# Designing a minibinder against a hookworm MANF homolog

A tryptophan is the most distinctive residue of this site, its broad indole ring sitting on a helix with lysines and a short loop nearby. It belongs to the mesencephalic astrocyte-derived neurotrophic factor (MANF) homolog of the hookworm Necator americanus, and the binder is a helical miniprotein of 75 residues.

Target sequence: MLASVPVLFLMVGYVLAQQKPCEVCVKVLTDAMAKVPDKDKSSPDSIAKVIREHCKDARNKDHKFCFYIGALPESATSIMVDVSKPLSWSMPAEKVCEKLKSKDAQICELKYDKPLDWKNIDLKKMRVKELKNILNEWGEVCKGCTEKSEFVKRIEELKPKYVKEEL

Starting binder: QRSASSIAREFRRAFERARREAGGDAARFDAAFAELLRRFFRENASASDDPEFDRMFDQMMDEYDRFMEERARQQ

The predicted pose of the binder on its target:
Amino acid sequence: MLASVPVLFLMVGYVLAQQKPCEVCVKVLTDAMAKVPDKDKSSPDSIAKVIREHCKDARNKDHKFCFYIGALPESATSIMVDVSKPLSWSMPAEKVCEKLKSKDAQICELKYDKPLDWKNIDLKKMRVKELKNILNEWGEVCKGCTEKSEFVKRIEELKPKYVKEEL
Amino acid sequence: QRSASSIAREFRRAFERARREAGGDAARFDAAFAELLRRFFRENASASDDPEFDRMFDQMMDEYDRFMEERARQQ
Repeated sequence: MLASVPVLFLMVGYVLAQQKPCEVCVKVLTDAMAKVPDKDKSSPDSIAKVIREHCKDARNKDHKFCFYIGALPESATSIMVDVSKPLSWSMPAEKVCEKLKSKDAQICELKYDKPLDWKNIDLKKMRVKELKNILNEWGEVCKGCTEKSEFVKRIEELKPKYVKEEL
Repeated sequence: QRSASSIAREFRRAFERARREAGGDAARFDAAFAELLRRFFRENASASDDPEFDRMFDQMMDEYDRFMEERARQQ
């Protein structure tokens, strides 16, 4: 029996490096760049246009990221040149986001909420704000709801439509 | 296969050459730097995660930013 030292080293390093810095920034820029035709990937202006179009339908944390970089009409300031120019250099989204951190620290502080564990979740123990966020993420509303139990009931009714859990 | 340190040194030398050959012309340096970076990231994507390269890369980005900022003030 021969010990495979290289395999053990890879597993240890992998377990220790589970941090996802700037995860919202990385995801939005990665998704937007996937929509850029190869012929346009060297053009900062073309990239900026695609990012702005991608941001039109952004919701929740993605919308907040889009606001911070100036990709929305209502954005107060814009650092789009600092986004599109490095992307036009084929710089990985991760490195672009690290450089943006020095421009606006809020960009890398954005984090997605953890995925809900629908198998083990107890909606009755969640805060009303969290229940509202679930409905908002689905694009649903709870008409006339004022009590937590009403929000819970609405989510349970909609769960089969939006949650495709497998046992 | 080449080490991340060897790749970083080549990249640094190419950066210095591009800056020197631009002769203070911001548009020329920007174009040369863009081309250098496109070649690097397409050919050496895995090396870009190395901490030694990352530190050198940050230093060069700071130098590029200062160069471009100073030239913008002169216009």

All structures here are computed, and each change in binding reflects how a prediction rates a variant's interface, with nothing measured. Edits are always to the binder, and each variant is made from, and compared with, the best design so far.

## Facing the target's lysines

What does D30H, in the binder's second helix, do to predicted binding?

Result: The variant ranks far worse and is dropped. D30 forms a salt bridge with target K85, and with histidine the prediction no longer places the binder reliably. Histidine is bulkier and mostly neutral, so either its shape or the missing charge could be responsible.

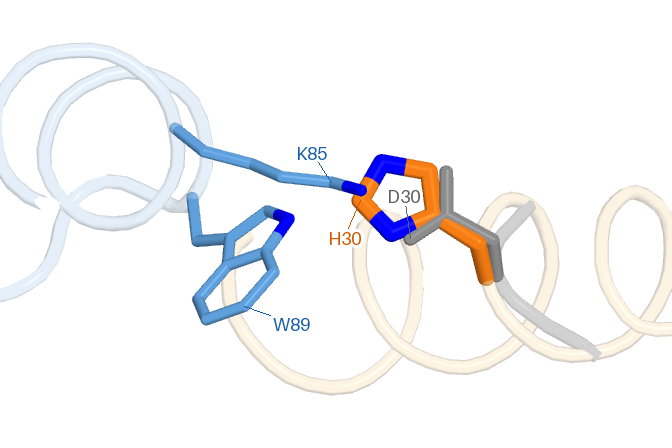
D30H near target K85 and W89, with the variant laid onto the earlier design's pose, the old side chain gray, the new one orange and target residues blue. The close-ups each come from a single predicted structure, whose polar contacts are dashed; the text goes by what most predictions agree on, which may be fewer bonds.

How does S48A, in the loop after that helix, compare?

Result: It ranks about the same, and serine stays. Binder S48 hydrogen-bonds to target K95 through its backbone, and alanine makes the same bond. The serine hydroxyl therefore appears to add little.

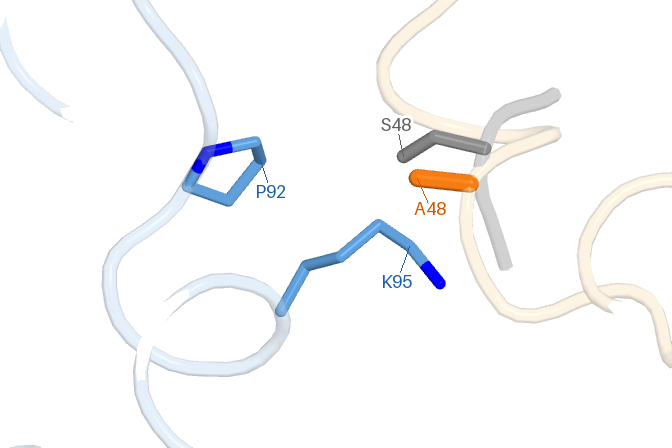
S48A with target P92 and K95.

What follows from F57M, in the binder's third helix?

Result: The prediction is essentially level, so the edit is not kept. F57 lies against target M91 and K95, whereas methionine only grazes M91 and K99. Giving up the ring at no clear cost suggests that this position does not need an aromatic side chain.

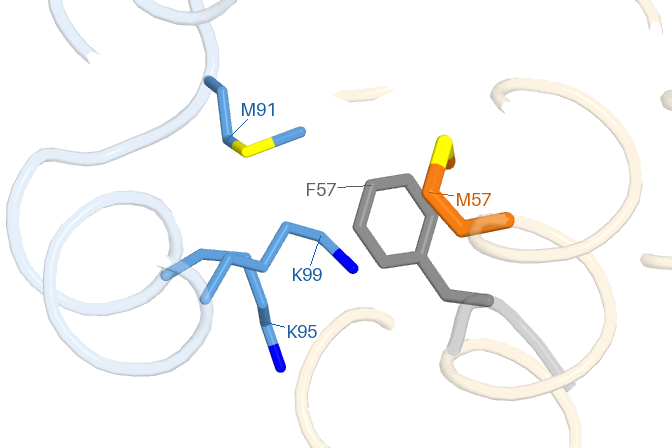
F57M with target M91, K95 and K99.

How do F57Q, M61F, D62E and Y64E fare together on the same helix?

Result: The variant comes out far behind in the prediction and is set aside. Beforehand, binder F57 touches target M91 and K95, M61 rests on W89 and K99, and D62 pairs with K99. Binder Y64 both contacts target W89 and hydrogen-bonds to K85.

No dependable bound arrangement emerges afterward. Two large rings become polar side chains and a flexible methionine becomes a rigid ring, which could spoil the nonpolar face of the helix, but no single edit can be blamed.

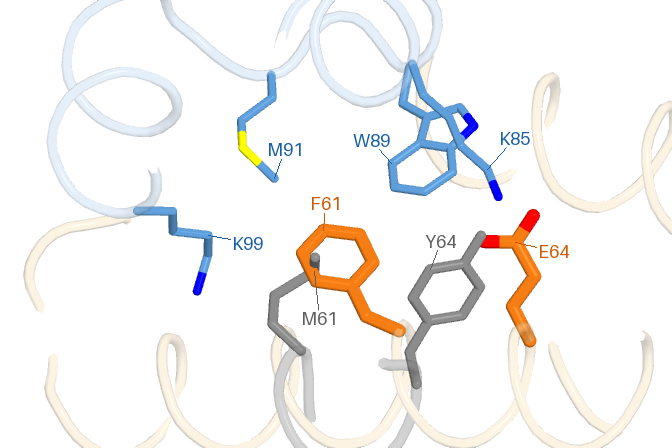
M61F and Y64E with target K85, W89, M91 and K99.

## Beside the target's tryptophan

What is the effect of L37M, in the second helix?

Result: The edit is predicted to boost binding, and this variant becomes the best design so far. Leucine and methionine both lie against target W89, while binder R38 loses a hydrogen bond to the backbone of target S42. The contacts alone do not explain the gain. One possibility is that methionine, unbranched and carrying a polarizable sulfur, settles more comfortably against the indole.

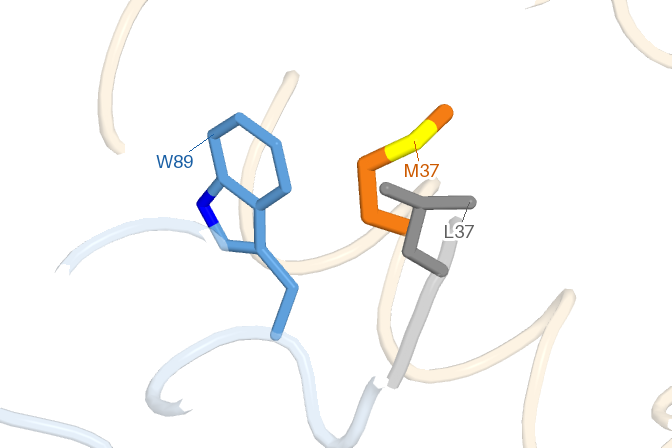
L37M with target W89.

With M37 in place, what comes of combining A34L, R38Y, F57A and D58L?

Result: This combination ranks far worse and is not carried forward. In the best design so far, binder A34 just brushes target W89, and R38 lies along that ring while hydrogen-bonding to the backbone of target S88. Binder F57 meets target M91 and K99, and D58 forms a salt bridge with K99.

The variant's position on the target is too uncertain to read new contacts. Crowding beside the tryptophan, a gap where the phenylalanine stood and the loss of a charge pair are all plausible causes, and this variant cannot separate them.

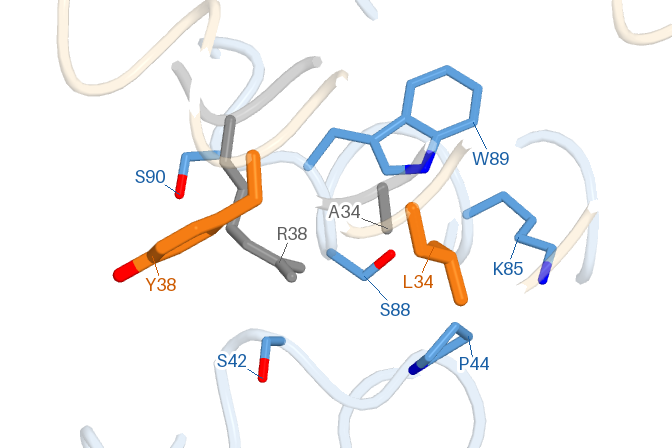
R38Y and A34L with target S42, P44, K85, S88, W89 and S90.

## The polar rim and the target's loops

Where does D54S, in the third helix, rank?

Result: It finishes about even with the best design so far, which keeps its aspartate. Binder D54 forms salt bridges with target K95 and K99 but also sits near the like charge of target E98. Serine replaces all this with a hydrogen bond to K95. Lost attraction and relieved repulsion may roughly cancel.

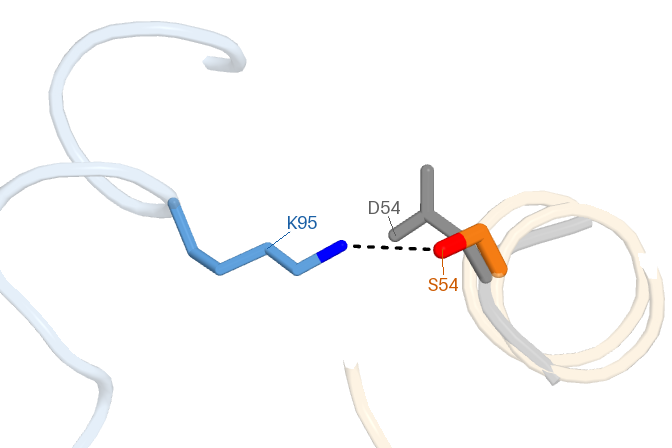
D54S with target K95, the old binder laid onto the new pose.

How does the prediction respond to R38N, in the second helix?

Result: Predicted binding hardly moves, and arginine is retained. Asparagine preserves both the hydrogen bond to the backbone of target S88 and the contact with W89, and it adds a hydrogen bond to target S90. A short, neutral amide can apparently stand in for arginine, although the extra bond brings no evident advantage.

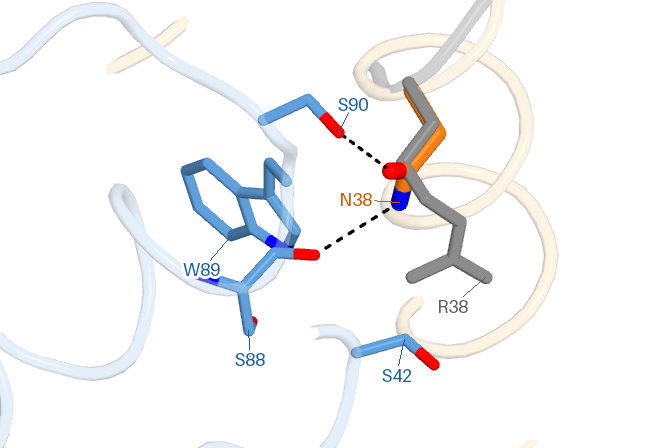
R38N with target S42, S88, W89 and S90.

What happens with D54T?

Result: The ranking is about unchanged, so the edit is left behind. Threonine gives up the salt bridges to target K95 and K99, avoids the repulsion from E98, and makes only glancing contact with K95. Together with D54S, this suggests that the aspartate's charge contributes little overall among these mixed charges.

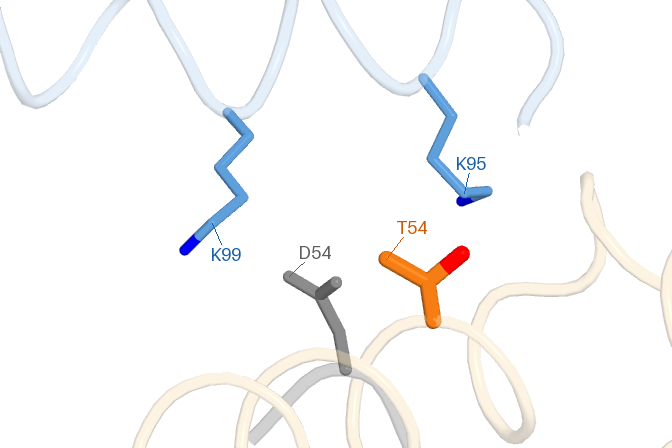
D54T with target K95 and K99.

How does F41S, in the second helix, perform?

Result: It is predicted to diminish binding, and phenylalanine stays. Binder F41 spreads across target S90, M91 and P92, whereas serine offers only a hydrogen bond to the backbone of S90. Methionine and proline present a largely nonpolar surface, and a small polar group probably cannot make up for leaving it uncovered.

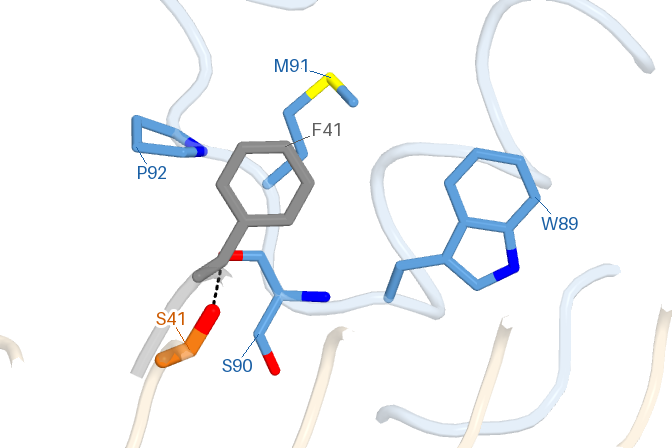
F41S with target W89, S90, M91 and P92.

What does R38K do to the ranking?

Result: The variant comes out neither ahead nor behind, and it is not adopted. Lysine still lies along target W89, but it hydrogen-bonds to target S42 in place of the S88 backbone. Elsewhere, binder Y64 gains contact with target K85. Arginine, asparagine and lysine all touch the tryptophan and find a polar partner, so the exact partner seems to matter little.

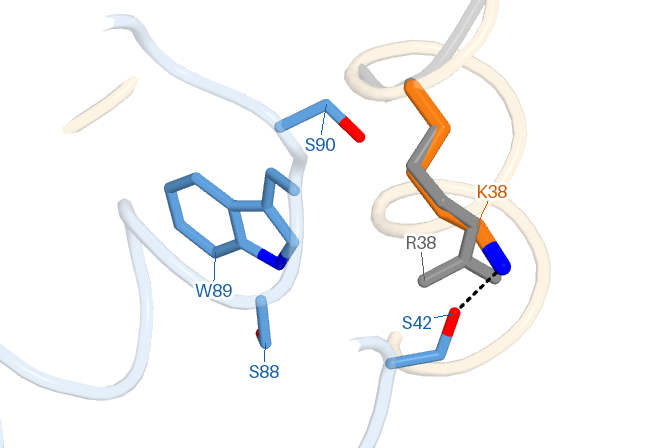
R38K with target S42, S88, W89 and S90.

What is the joint effect of M37I, F41N, S48A and D49T?

Result: The prediction puts this variant far behind, and all four edits are discarded. Before them, binder M37 rests on target W89, F41 covers target S90, M91 and P92, and the S48 backbone bonds to target K95. Binder D49 has no consistent partner.

After the edits, no convincing complex is predicted. S48A is neutral alone in the starting design, and F41S shows a cost to losing the ring, so F41N is a reasonable suspect. The branched isoleucine at 37 could also contribute, and neither is tested alone.

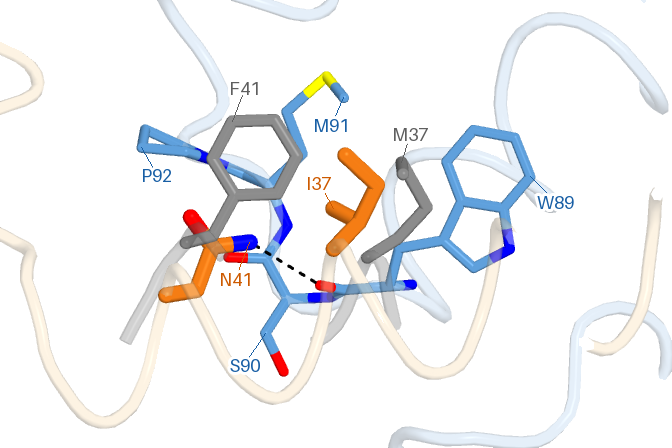
F41N and M37I with target W89, S90, M91 and P92.

## The second helix against the indole

How does A34W fare?

Result: Predicted binding is greatly diminished, and alanine remains. Binder A34 makes only light contact with target W89, and with tryptophan in its place the binder has no well-defined position on the target. The light contact may look like room to grow, but such a large ring probably does not fit.

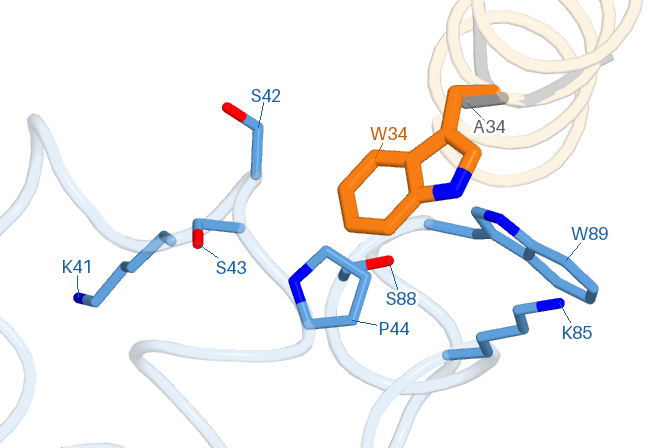
A34W near target K41, S42, S43, P44, K85, S88 and W89, with the variant laid onto the earlier design's pose.

What about M37Y, one helical turn along?

Result: It ranks far worse, so methionine is kept. The contact between binder M37 and target W89 gives way to a complex the prediction cannot settle. Since leucine is accommodated and methionine ranks better, the position seems to suit a nonpolar side chain of moderate size. Tyrosine may be too wide and rigid, or may bring its hydroxyl into nonpolar surroundings.

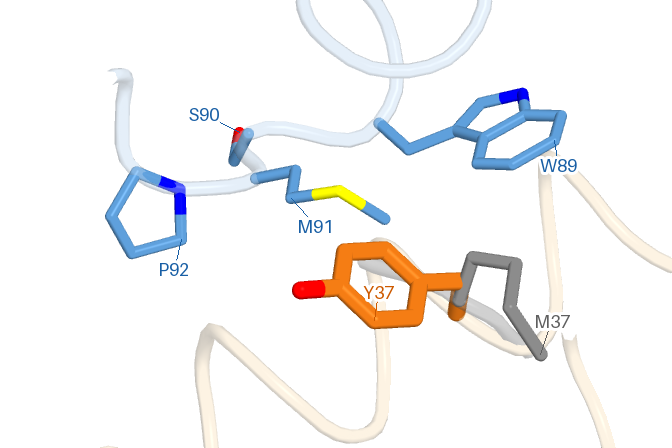
M37Y with target W89, S90, M91 and P92.

## The binder's loop and third helix

What does S48M bring to the loop?

Result: This variant comes out ahead in the prediction and takes over as the best design so far. Where serine makes a backbone hydrogen bond to target K95, methionine lies against that residue instead. Lysine has a long hydrocarbon stem beneath its charged tip, which can suit a nonpolar neighbor. Alanine's lack of effect fits the idea that the gain comes from methionine's longer reach.

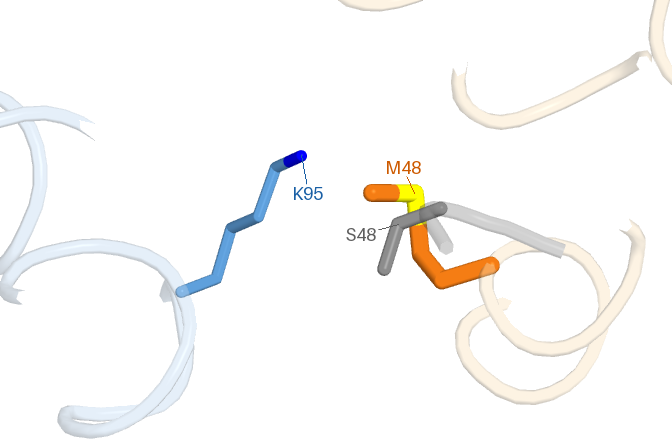
S48M with target K95.

With M37 and M48 in place, how do A18I, D49N, F57L and D58T rank together?

Result: They rank better, and all four are carried forward. Binder F57 touches target M91 and K95, while its replacement, L57, lies against K99. Binder D58 has a salt bridge with target K95, and T58 hydrogen-bonds to K99 instead. Position 18, in the first helix, and position 49, in the loop, have no consistent target contact before or after.

Other binder residues change partners too. M48 gains contact with target P92 and a backbone hydrogen bond to K95, D54 gains a salt bridge with K99, and D30 loses its salt bridge with K85. The gain may reflect a small reseating of the binder, but no one edit can take the credit. It also shows that a design can rank well without the D30 salt bridge, so losing that bridge may not fully explain D30H.

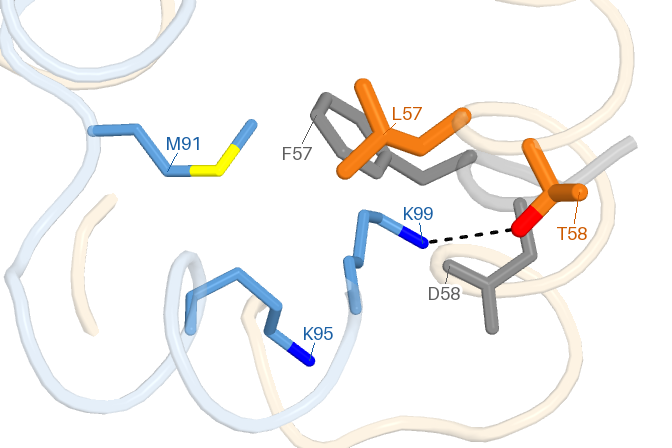
F57L and D58T with target M91, K95 and K99.

## The whole interface

The overall best design carries A18I, L37M, S48M, D49N, F57L and D58T. It ranks far better than the starting binder, and its interface is predicted with confidence.

Final binder: QRSASSIAREFRRAFERIRREAGGDAARFDAAFAELMRRFFRENASAMNDPEFDRMLTQMMDEYDRFMEERARQQ

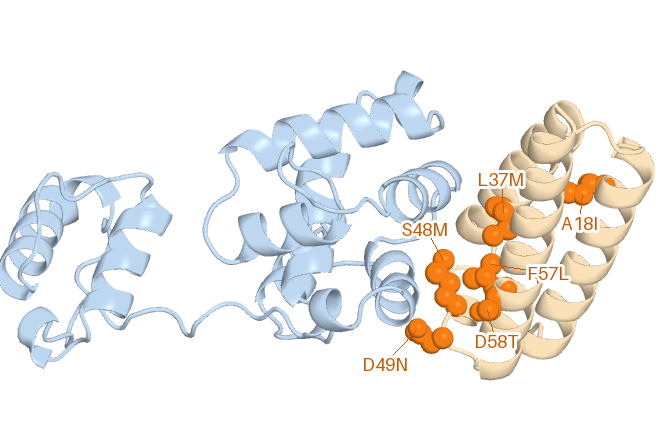
The whole final complex, with the target pale blue, the binder pale orange and the side chains that differ from the start as orange spheres.

The predictions favor a binder that surrounds target W89 with a close-fitting, mostly nonpolar surface. Binder F33, M37, M61 and Y64 supply it, along with the stem of R38, and Y64 also hydrogen-bonds to target K85. Methionine is the preferred residue among those tried at 37, while the roles of F33, M61 and Y64 rest on modelled contacts, since none is edited alone. Beyond the tryptophan, the predictions favor a broad nonpolar side chain at binder 41 over target S90, M91 and P92, and a long, flexible one at binder 48 near target P92 and K95.

Other binder positions appear more forgiving. Position 38 accepts arginine, lysine or asparagine, and 54 accepts aspartate, serine or threonine. Position 57 tolerates phenylalanine or methionine, and the best design pairs leucine there with threonine at 58, both meeting target K99.

The predictions argue against large rings at binder 34 or 37, a small polar residue at 41, and histidine in place of D30. They also disfavor the combined edits that bring polar residues or a gap into the nonpolar face. Overall, they suggest that fit around the target's tryptophan and its neighboring loop matters more than the number of salt bridges.